The target is ferredoxin from Cytophagales.

Target sequence: MGKDLTKVDKVILMCSGYTCTKKGSEEHILALRACIKDNALEDKVHTIKTLCMGQCESGPTLQVYPEGIWYKEMTIERAKSVITSHVMKGQLLDNILFKEGDAVMHPAEDLSSKTKK

Starting binder: SRYRRILRILQTGEPSREEYVEIARQLMEAARRKREPSAYQLARHLLINGQVDLAALVVIARALRKS

All structures and binding effects here are computed estimates that only experiments could confirm.

Would the binder mutations Ala31→Met and Glu36→Asp change how it binds the target? Yes, it is predicted to bind far more weakly. Ala31 in helix 2 and Glu36 in the following loop only graze the target's Met105, yet the variant has no reliable bound position. Such light contacts do not explain the loss, and the starting binder stays.

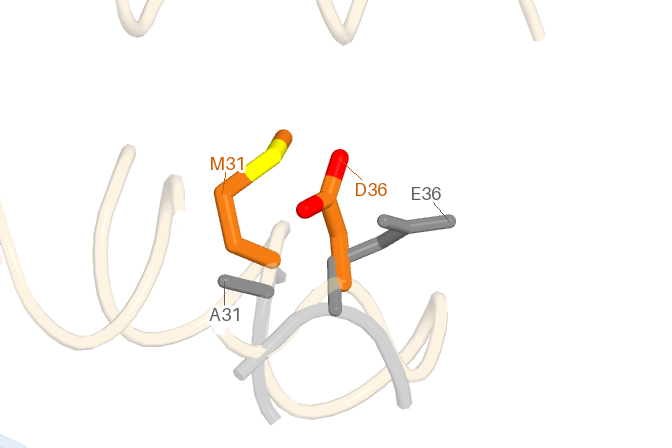
Ala31→Met and Glu36→Asp, with old side chains gray and new ones orange; target residues, blue in these close-ups, are too distant to appear here. Throughout, dashed lines are the polar contacts of just the one model drawn; the description keeps to bonds found in a majority of the models.

Would Gln11→Tyr with Leu47→Ile disrupt binding? No, predicted binding looks undisturbed. In helix 1, tyrosine lies against the target's Leu5 and Thr6 just as glutamine does, while position 47 in helix 3 gives up a faint contact with the target's Leu111. The binder shifts, trading some contacts for others, and neither mutation is kept.

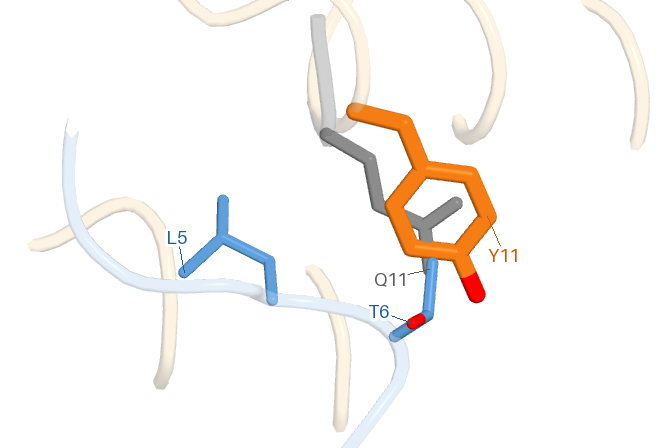
Gln11→Tyr beside the target's Leu5 and Thr6.

Hypothetically, would Gln41→Tyr with Asp53→His make this binder worse or better? Better, by prediction. Gln41 in helix 3 rests on the target's Glu100, whereas tyrosine brushes Glu100, Ala103 and Val104. In the loop after that helix, histidine keeps aspartate's contact with the target's Ile48 but loses its hydrogen bond to the target's His46. The contacts offer no clear reason for the gain, but both mutations carry forward.

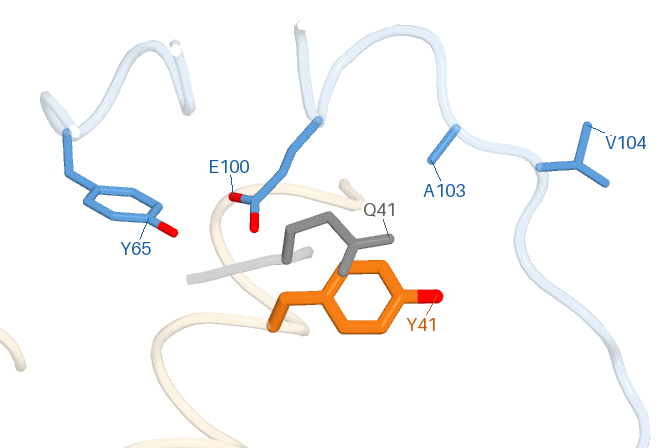
Gln41→Tyr with the target's Tyr65, Glu100, Ala103 and Val104.

Does a Ser38→Lys variant retain, exceed or fall short of the binding of the best design so far? It falls far short in the prediction. Ser38, early in helix 3, sits against the target's Tyr65 and hydrogen-bonds to the backbone of its Glu67 and Gly101. Lysine keeps the Glu67 bond and reaches the target's Gly68, but loses the other two contacts. A small polar residue seems to fit between these loops where a long one cannot, so serine stays.

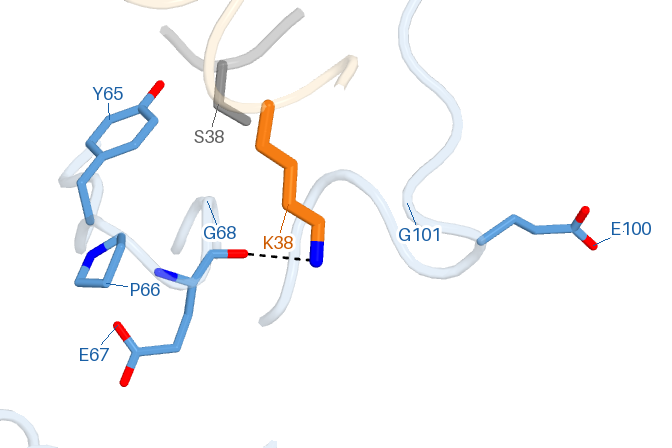
Ser38→Lys among the target's Tyr65, Glu67, Gly68 and Gly101.

What's the likely effect of Met28→Lys with Val59→Ile? Likely a loss in predicted binding. Met28 in helix 2 leans on the target's Leu111, a hydrophobic contact that charged lysine does not maintain. In helix 4, isoleucine keeps valine's contacts with the target's Val8, Val11 and Pro66, but exchanges Lys10 and Tyr65 for Asp9. Either mutation could be responsible, and both are dropped.

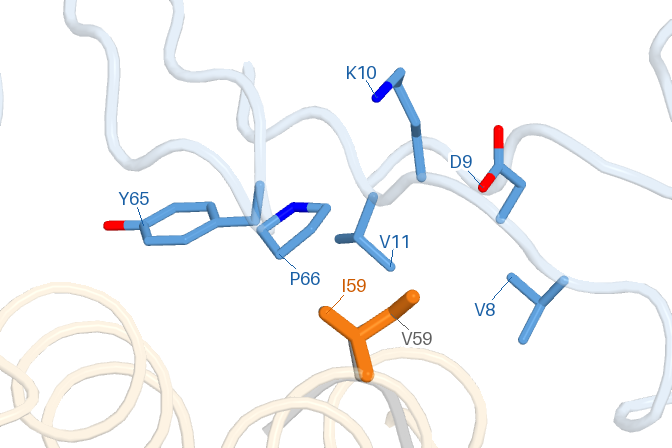
Val59→Ile beside the target's Val8 to Val11, Tyr65 and Pro66.

Would Tyr40→Pro with Ala55→Ser leave the binder binding any differently from the best design so far? Yes, far more weakly in the model, which cannot place it with confidence. Tyr40 in helix 3 covers the target's Met105 and hydrogen-bonds to its Glu109, while Ala55 in helix 4 sits against the target's His46. Proline removes the ring and may distort the helix, and serine adds polarity to a close contact. The step cannot separate these effects and is set aside.

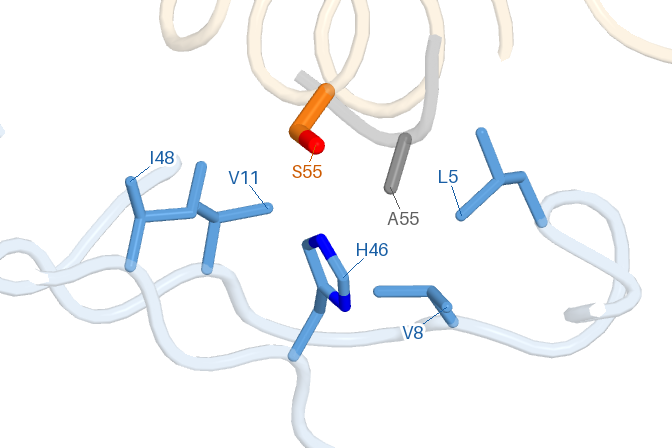
Ala55→Ser near the target's Val8, Val11, His46 and Ile48.

Would Asn49→Gln with Leu54→Pro disrupt binding? No, the pair is predicted to enhance it. Asn49 in helix 3 has no lasting target contact, but glutamine, one carbon longer, reaches the target's Thr50 and Leu51 and hydrogen-bonds to the Leu51 backbone. Pro54 touches the target's Leu5 as leucine does, and sits at the start of helix 4, where proline is usually tolerated. The added reach is a plausible cause, though it is not tested alone. Both mutations are kept.

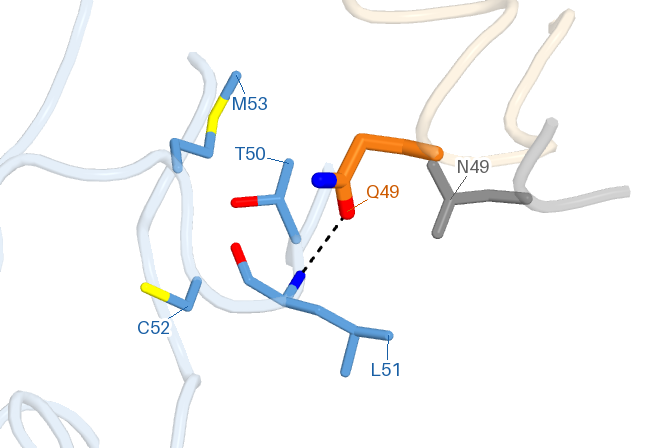
Asn49→Gln with the target's Thr50, Leu51, Cys52 and Met53.

Would His45→Arg make the binder worse or better? Worse, according to the model. His45 in helix 3 nestles against the target's Leu13, Met53 and Tyr65 and hydrogen-bonds to its Tyr65 and Glu100. Arginine keeps much of this and forms a salt bridge with Glu100, but stops packing against Tyr65, and the binder's helix 2 loses contacts with the target's Ala108 and Leu111. The compact ring apparently matters more than a charge pair, so histidine remains.

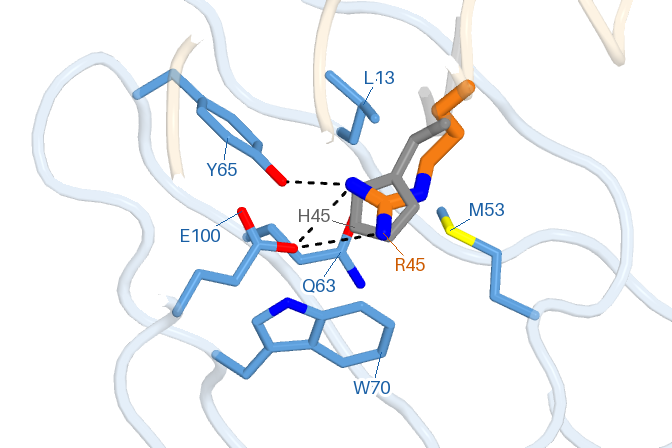
His45→Arg among the target's Leu13, Met53, Tyr65 and Glu100.

Does the variant with Tyr40→Ile and Leu42→Met retain, exceed or fall short of the best design so far? Its predicted binding falls far short, and no dependable complex emerges. Within helix 3, Tyr40 lies on the target's Met105 and His106 and bonds to the His106 backbone, while Leu42 meets the target's Val11, Leu13 and Tyr65. Isoleucine lacks tyrosine's ring and hydroxyl, and methionine is more flexible than leucine, so staying hydrophobic may not be enough. Neither is adopted.

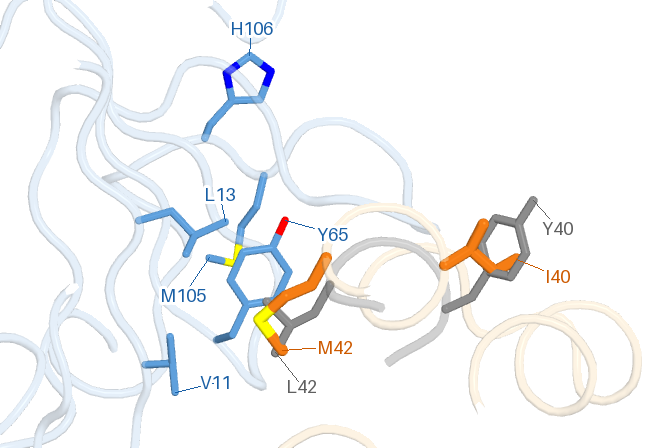
Tyr40→Ile and Leu42→Met with the target's Val11, Leu13, Tyr65, Met105 and His106.

What's the likely effect of Arg25→Pro with Arg62→Leu? Likely a large loss, with no convincing bound structure predicted. Arg25 in helix 2 hydrogen-bonds to the backbone of the target's Ala108, and Arg62 in helix 4 to that of its Thr6 and Val8. Neither new side chain can donate such bonds, and proline may also kink helix 2. Both arginines stay.

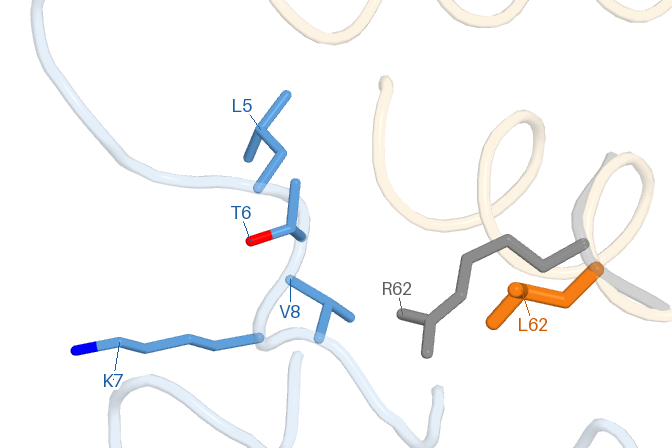
Arg62→Leu, overlaid on the earlier design's pose, beside the target's Leu5 to Val8.

Would Thr12→Val change how the binder binds? Yes, it is predicted to bind more strongly. Neither residue at this helix 1 position makes a lasting target contact. Nearby, however, the binder's Leu7 now meets the target's Leu5 and Thr6, and its Gln11 bonds to the backbone of the target's Lys3, although helix 2 loses some contacts with the target's Ala108. Replacing a hydroxyl with a methyl may help indirectly by settling helix 1. Val12 carries forward.

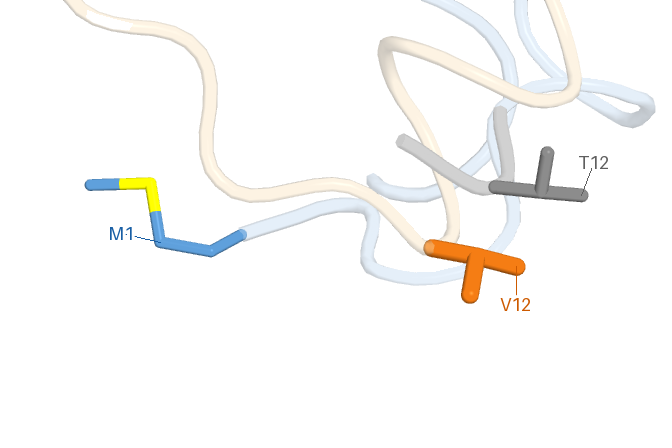
Thr12→Val near the target's Met1.

Would Ala56→Leu disrupt binding? Yes, severely in the prediction, which finds no trustworthy placement for the binder. Ala56 in helix 4 presses its lone methyl against the target's Val11. There is probably no room for leucine's three extra carbons, however well hydrophobic chemistry suits the patch. Alanine is retained.

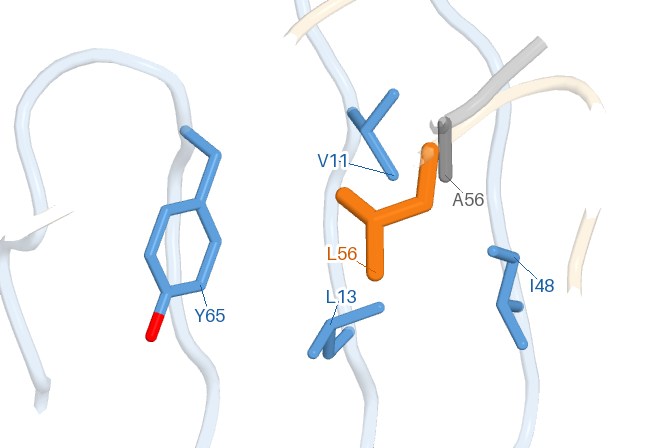
Ala56→Leu among the target's Val11, Leu13, Ile48 and Tyr65.

Hypothetically, would Arg32→Lys make binding worse or better? Worse, as modelled. Arg32 in helix 2 lies along the target's Met105 and Ala108, while lysine only skims its Met105 and His106. The charge is unchanged, which suggests that arginine's length and flat tip are what suit this loop. The binder's Leu7 and Gln11 also lose contacts, and the mutation is dropped.

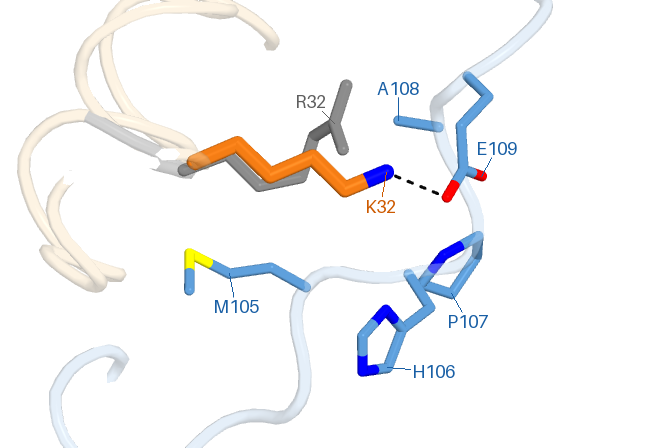
Arg32→Lys along the target's Met105 to Glu109.

Do Val59→Met and Arg62→Leu together retain, exceed or fall short of the binding of the best design so far? They are predicted to fall far short. In helix 4, methionine extends valine's contacts with the target's Val11 and Pro66 to Val8, Lys10 and Tyr65. Leucine, however, loses arginine's hydrogen bonds to the backbone of the target's Leu5 and Val8 and merely grazes its Thr6. Wider packing seems not to make up for those bonds, though methionine could itself be harmful. Neither is kept.

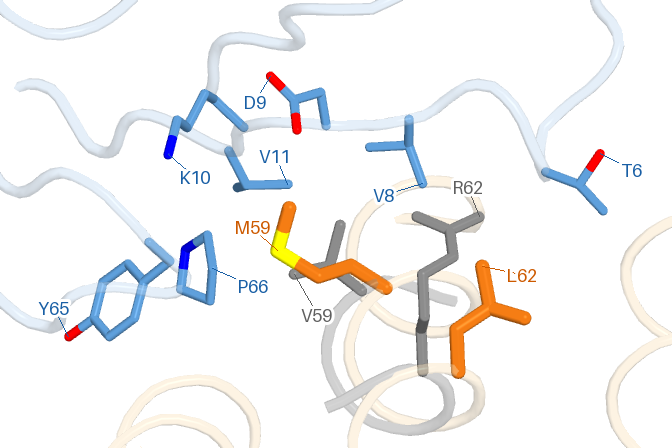
Val59→Met and Arg62→Leu with the target's Thr6, Val8, Lys10, Val11, Tyr65 and Pro66.

What's the likely effect of Arg44→Leu? Likely a large drop in computed binding. Arg44 in helix 3 rests on the target's His106 and Leu111 and forms a salt bridge with its Glu109. Leucine keeps only the Leu111 contact. It does remove a positive charge from beside the target's Lys114, but the salt bridge and longer reach appear to be worth much more, so arginine stays.

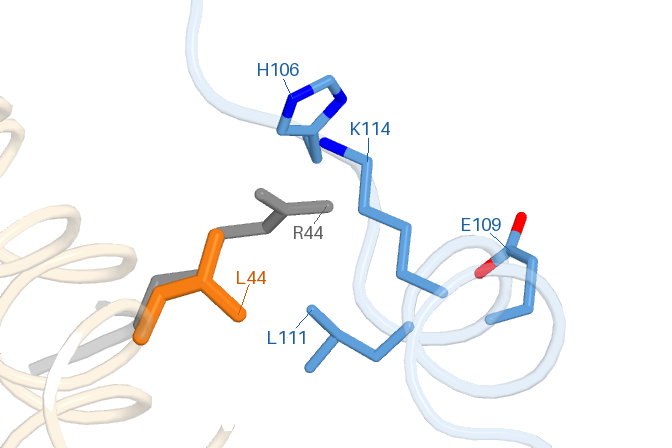
Arg44→Leu with the target's His106, Glu109, Leu111 and Lys114.

Would Leu10→Asp with Arg32→Pro leave the binder binding any differently? Yes, far more weakly by prediction. Leu10 in helix 1 lightly touches the target's Leu5, and Arg32 lies on its Met105 and Ala108. Neither replacement holds a target contact. Both could also disturb the binder's fold, aspartate by putting charge in a hydrophobic position and proline by interrupting helix 2. The pair is discarded.

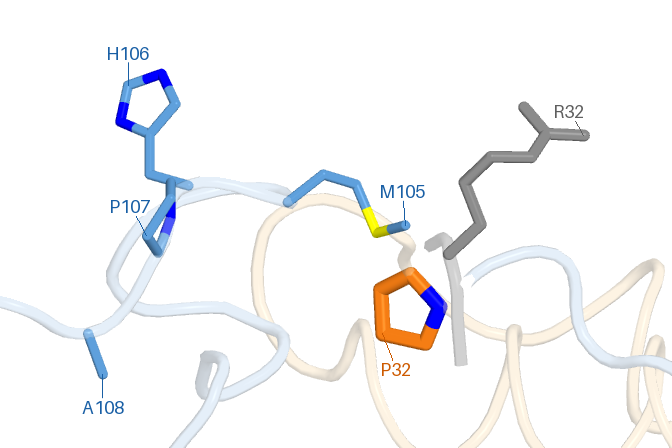
Arg32→Pro beside the target's Met105 to Ala108.

Would Leu42→Ile disrupt binding? Yes, predicted binding is badly disrupted. Leucine spans the target's Leu13 and Tyr65, whereas isoleucine keeps Tyr65 but trades Leu13 for the polar Gln63. The two side chains are the same size and differ in where they branch, so this helix 3 position seems to depend on exact shape. Leucine remains.

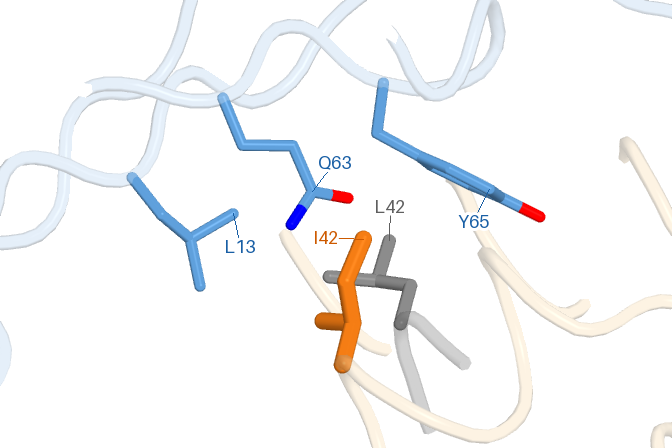
Leu42→Ile with the target's Leu13, Gln63 and Tyr65.

Would Ile48→Phe with Arg62→Lys make the binder worse or better? Worse, the model suggests. Ile48 in helix 3 fits against the target's Leu111, Lys114 and Lys116 and shares a backbone hydrogen bond with Lys116, all of which is lost with phenylalanine. Lys62 still bonds to the target's backbone, at Thr6 and Val8, and adds a salt bridge with its Asp9. That makes the bulky ring the likelier cause, though this is not isolated. Both mutations are dropped.

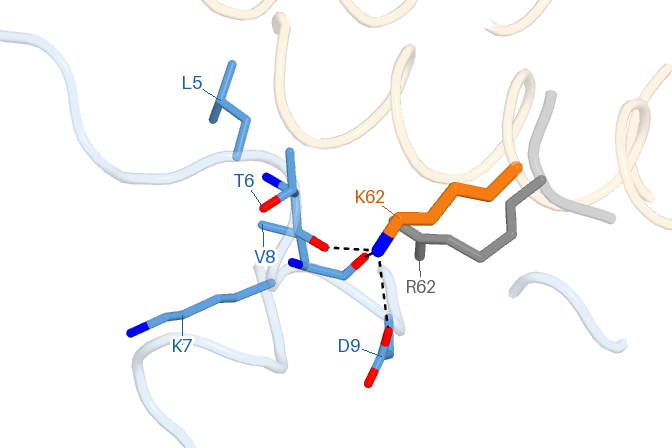
Arg62→Lys along the target's Leu5 to Asp9.

Does the variant with Arg35→Ile and Tyr41→Leu retain, exceed or fall short of the best design so far? It falls far short in predicted binding. In the loop before helix 3, isoleucine firms up arginine's slight contact with the target's Met105. But Tyr41 by now covers the target's Glu100, Met105 and His106 and bonds to its Val104 backbone, while leucine touches only its Ala103. Losing the ring and hydroxyl is the probable cost, and the pair is not kept.

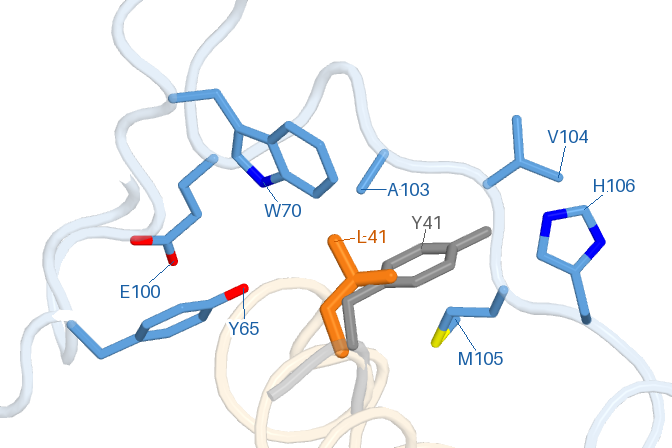
Tyr41→Leu with the target's Glu100 and Ala103 to His106.

The best design overall carries Thr12→Val, Gln41→Tyr, Asn49→Gln, Asp53→His and Leu54→Pro. It is predicted to bind far better than the starting binder, with a confidently modelled interface.

Final binder: SRYRRILRILQVGEPSREEYVEIARQLMEAARRKREPSAYYLARHLLIQGQVHPAALVVIARALRKS

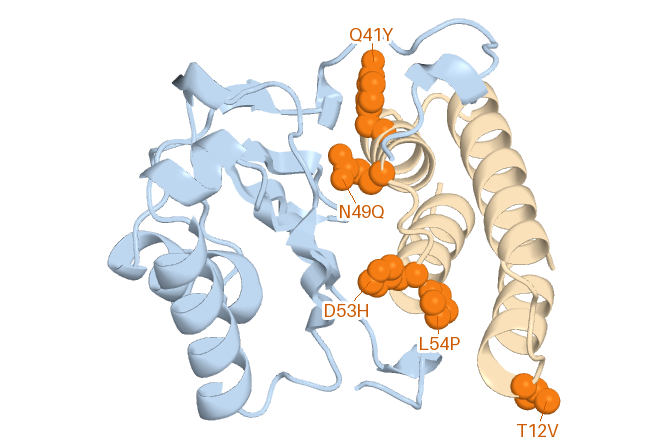
The whole final complex, with the target pale blue, the binder pale orange and the side chains that differ from the start as orange spheres.

What does this target want from a binder? The predictions favor an interface carried by helix 3, with small, polar Ser38 between the target's Glu67 and Gly101, Leu42 on its Leu13 and Tyr65, His45 bonding to its Tyr65 and Glu100, and Arg44 pairing with its Glu109. Evidence from paired mutations also favors tyrosines at binder positions 40 and 41 around the target's Met105, Ile48 against its Leu111, and Gln49 reaching its Leu51 backbone.

On the flanks, the predictions favor Arg32 over the target's Met105 and Ala108, small Ala56 against its Val11, and Val12, which seems to help helix 1 meet the target's N-terminal stretch. More tentatively, they favor hydrophobic Met28 on the target's Leu111 and a long hydrogen-bond donor at binder position 62 for the backbone around its Val8. They disfavor bulk at binder positions 38 and 56, prolines in the body of a helix, and nonpolar replacements for side chains that bond to the target. Even swaps that preserve charge or size can cost predicted binding when they change the shape.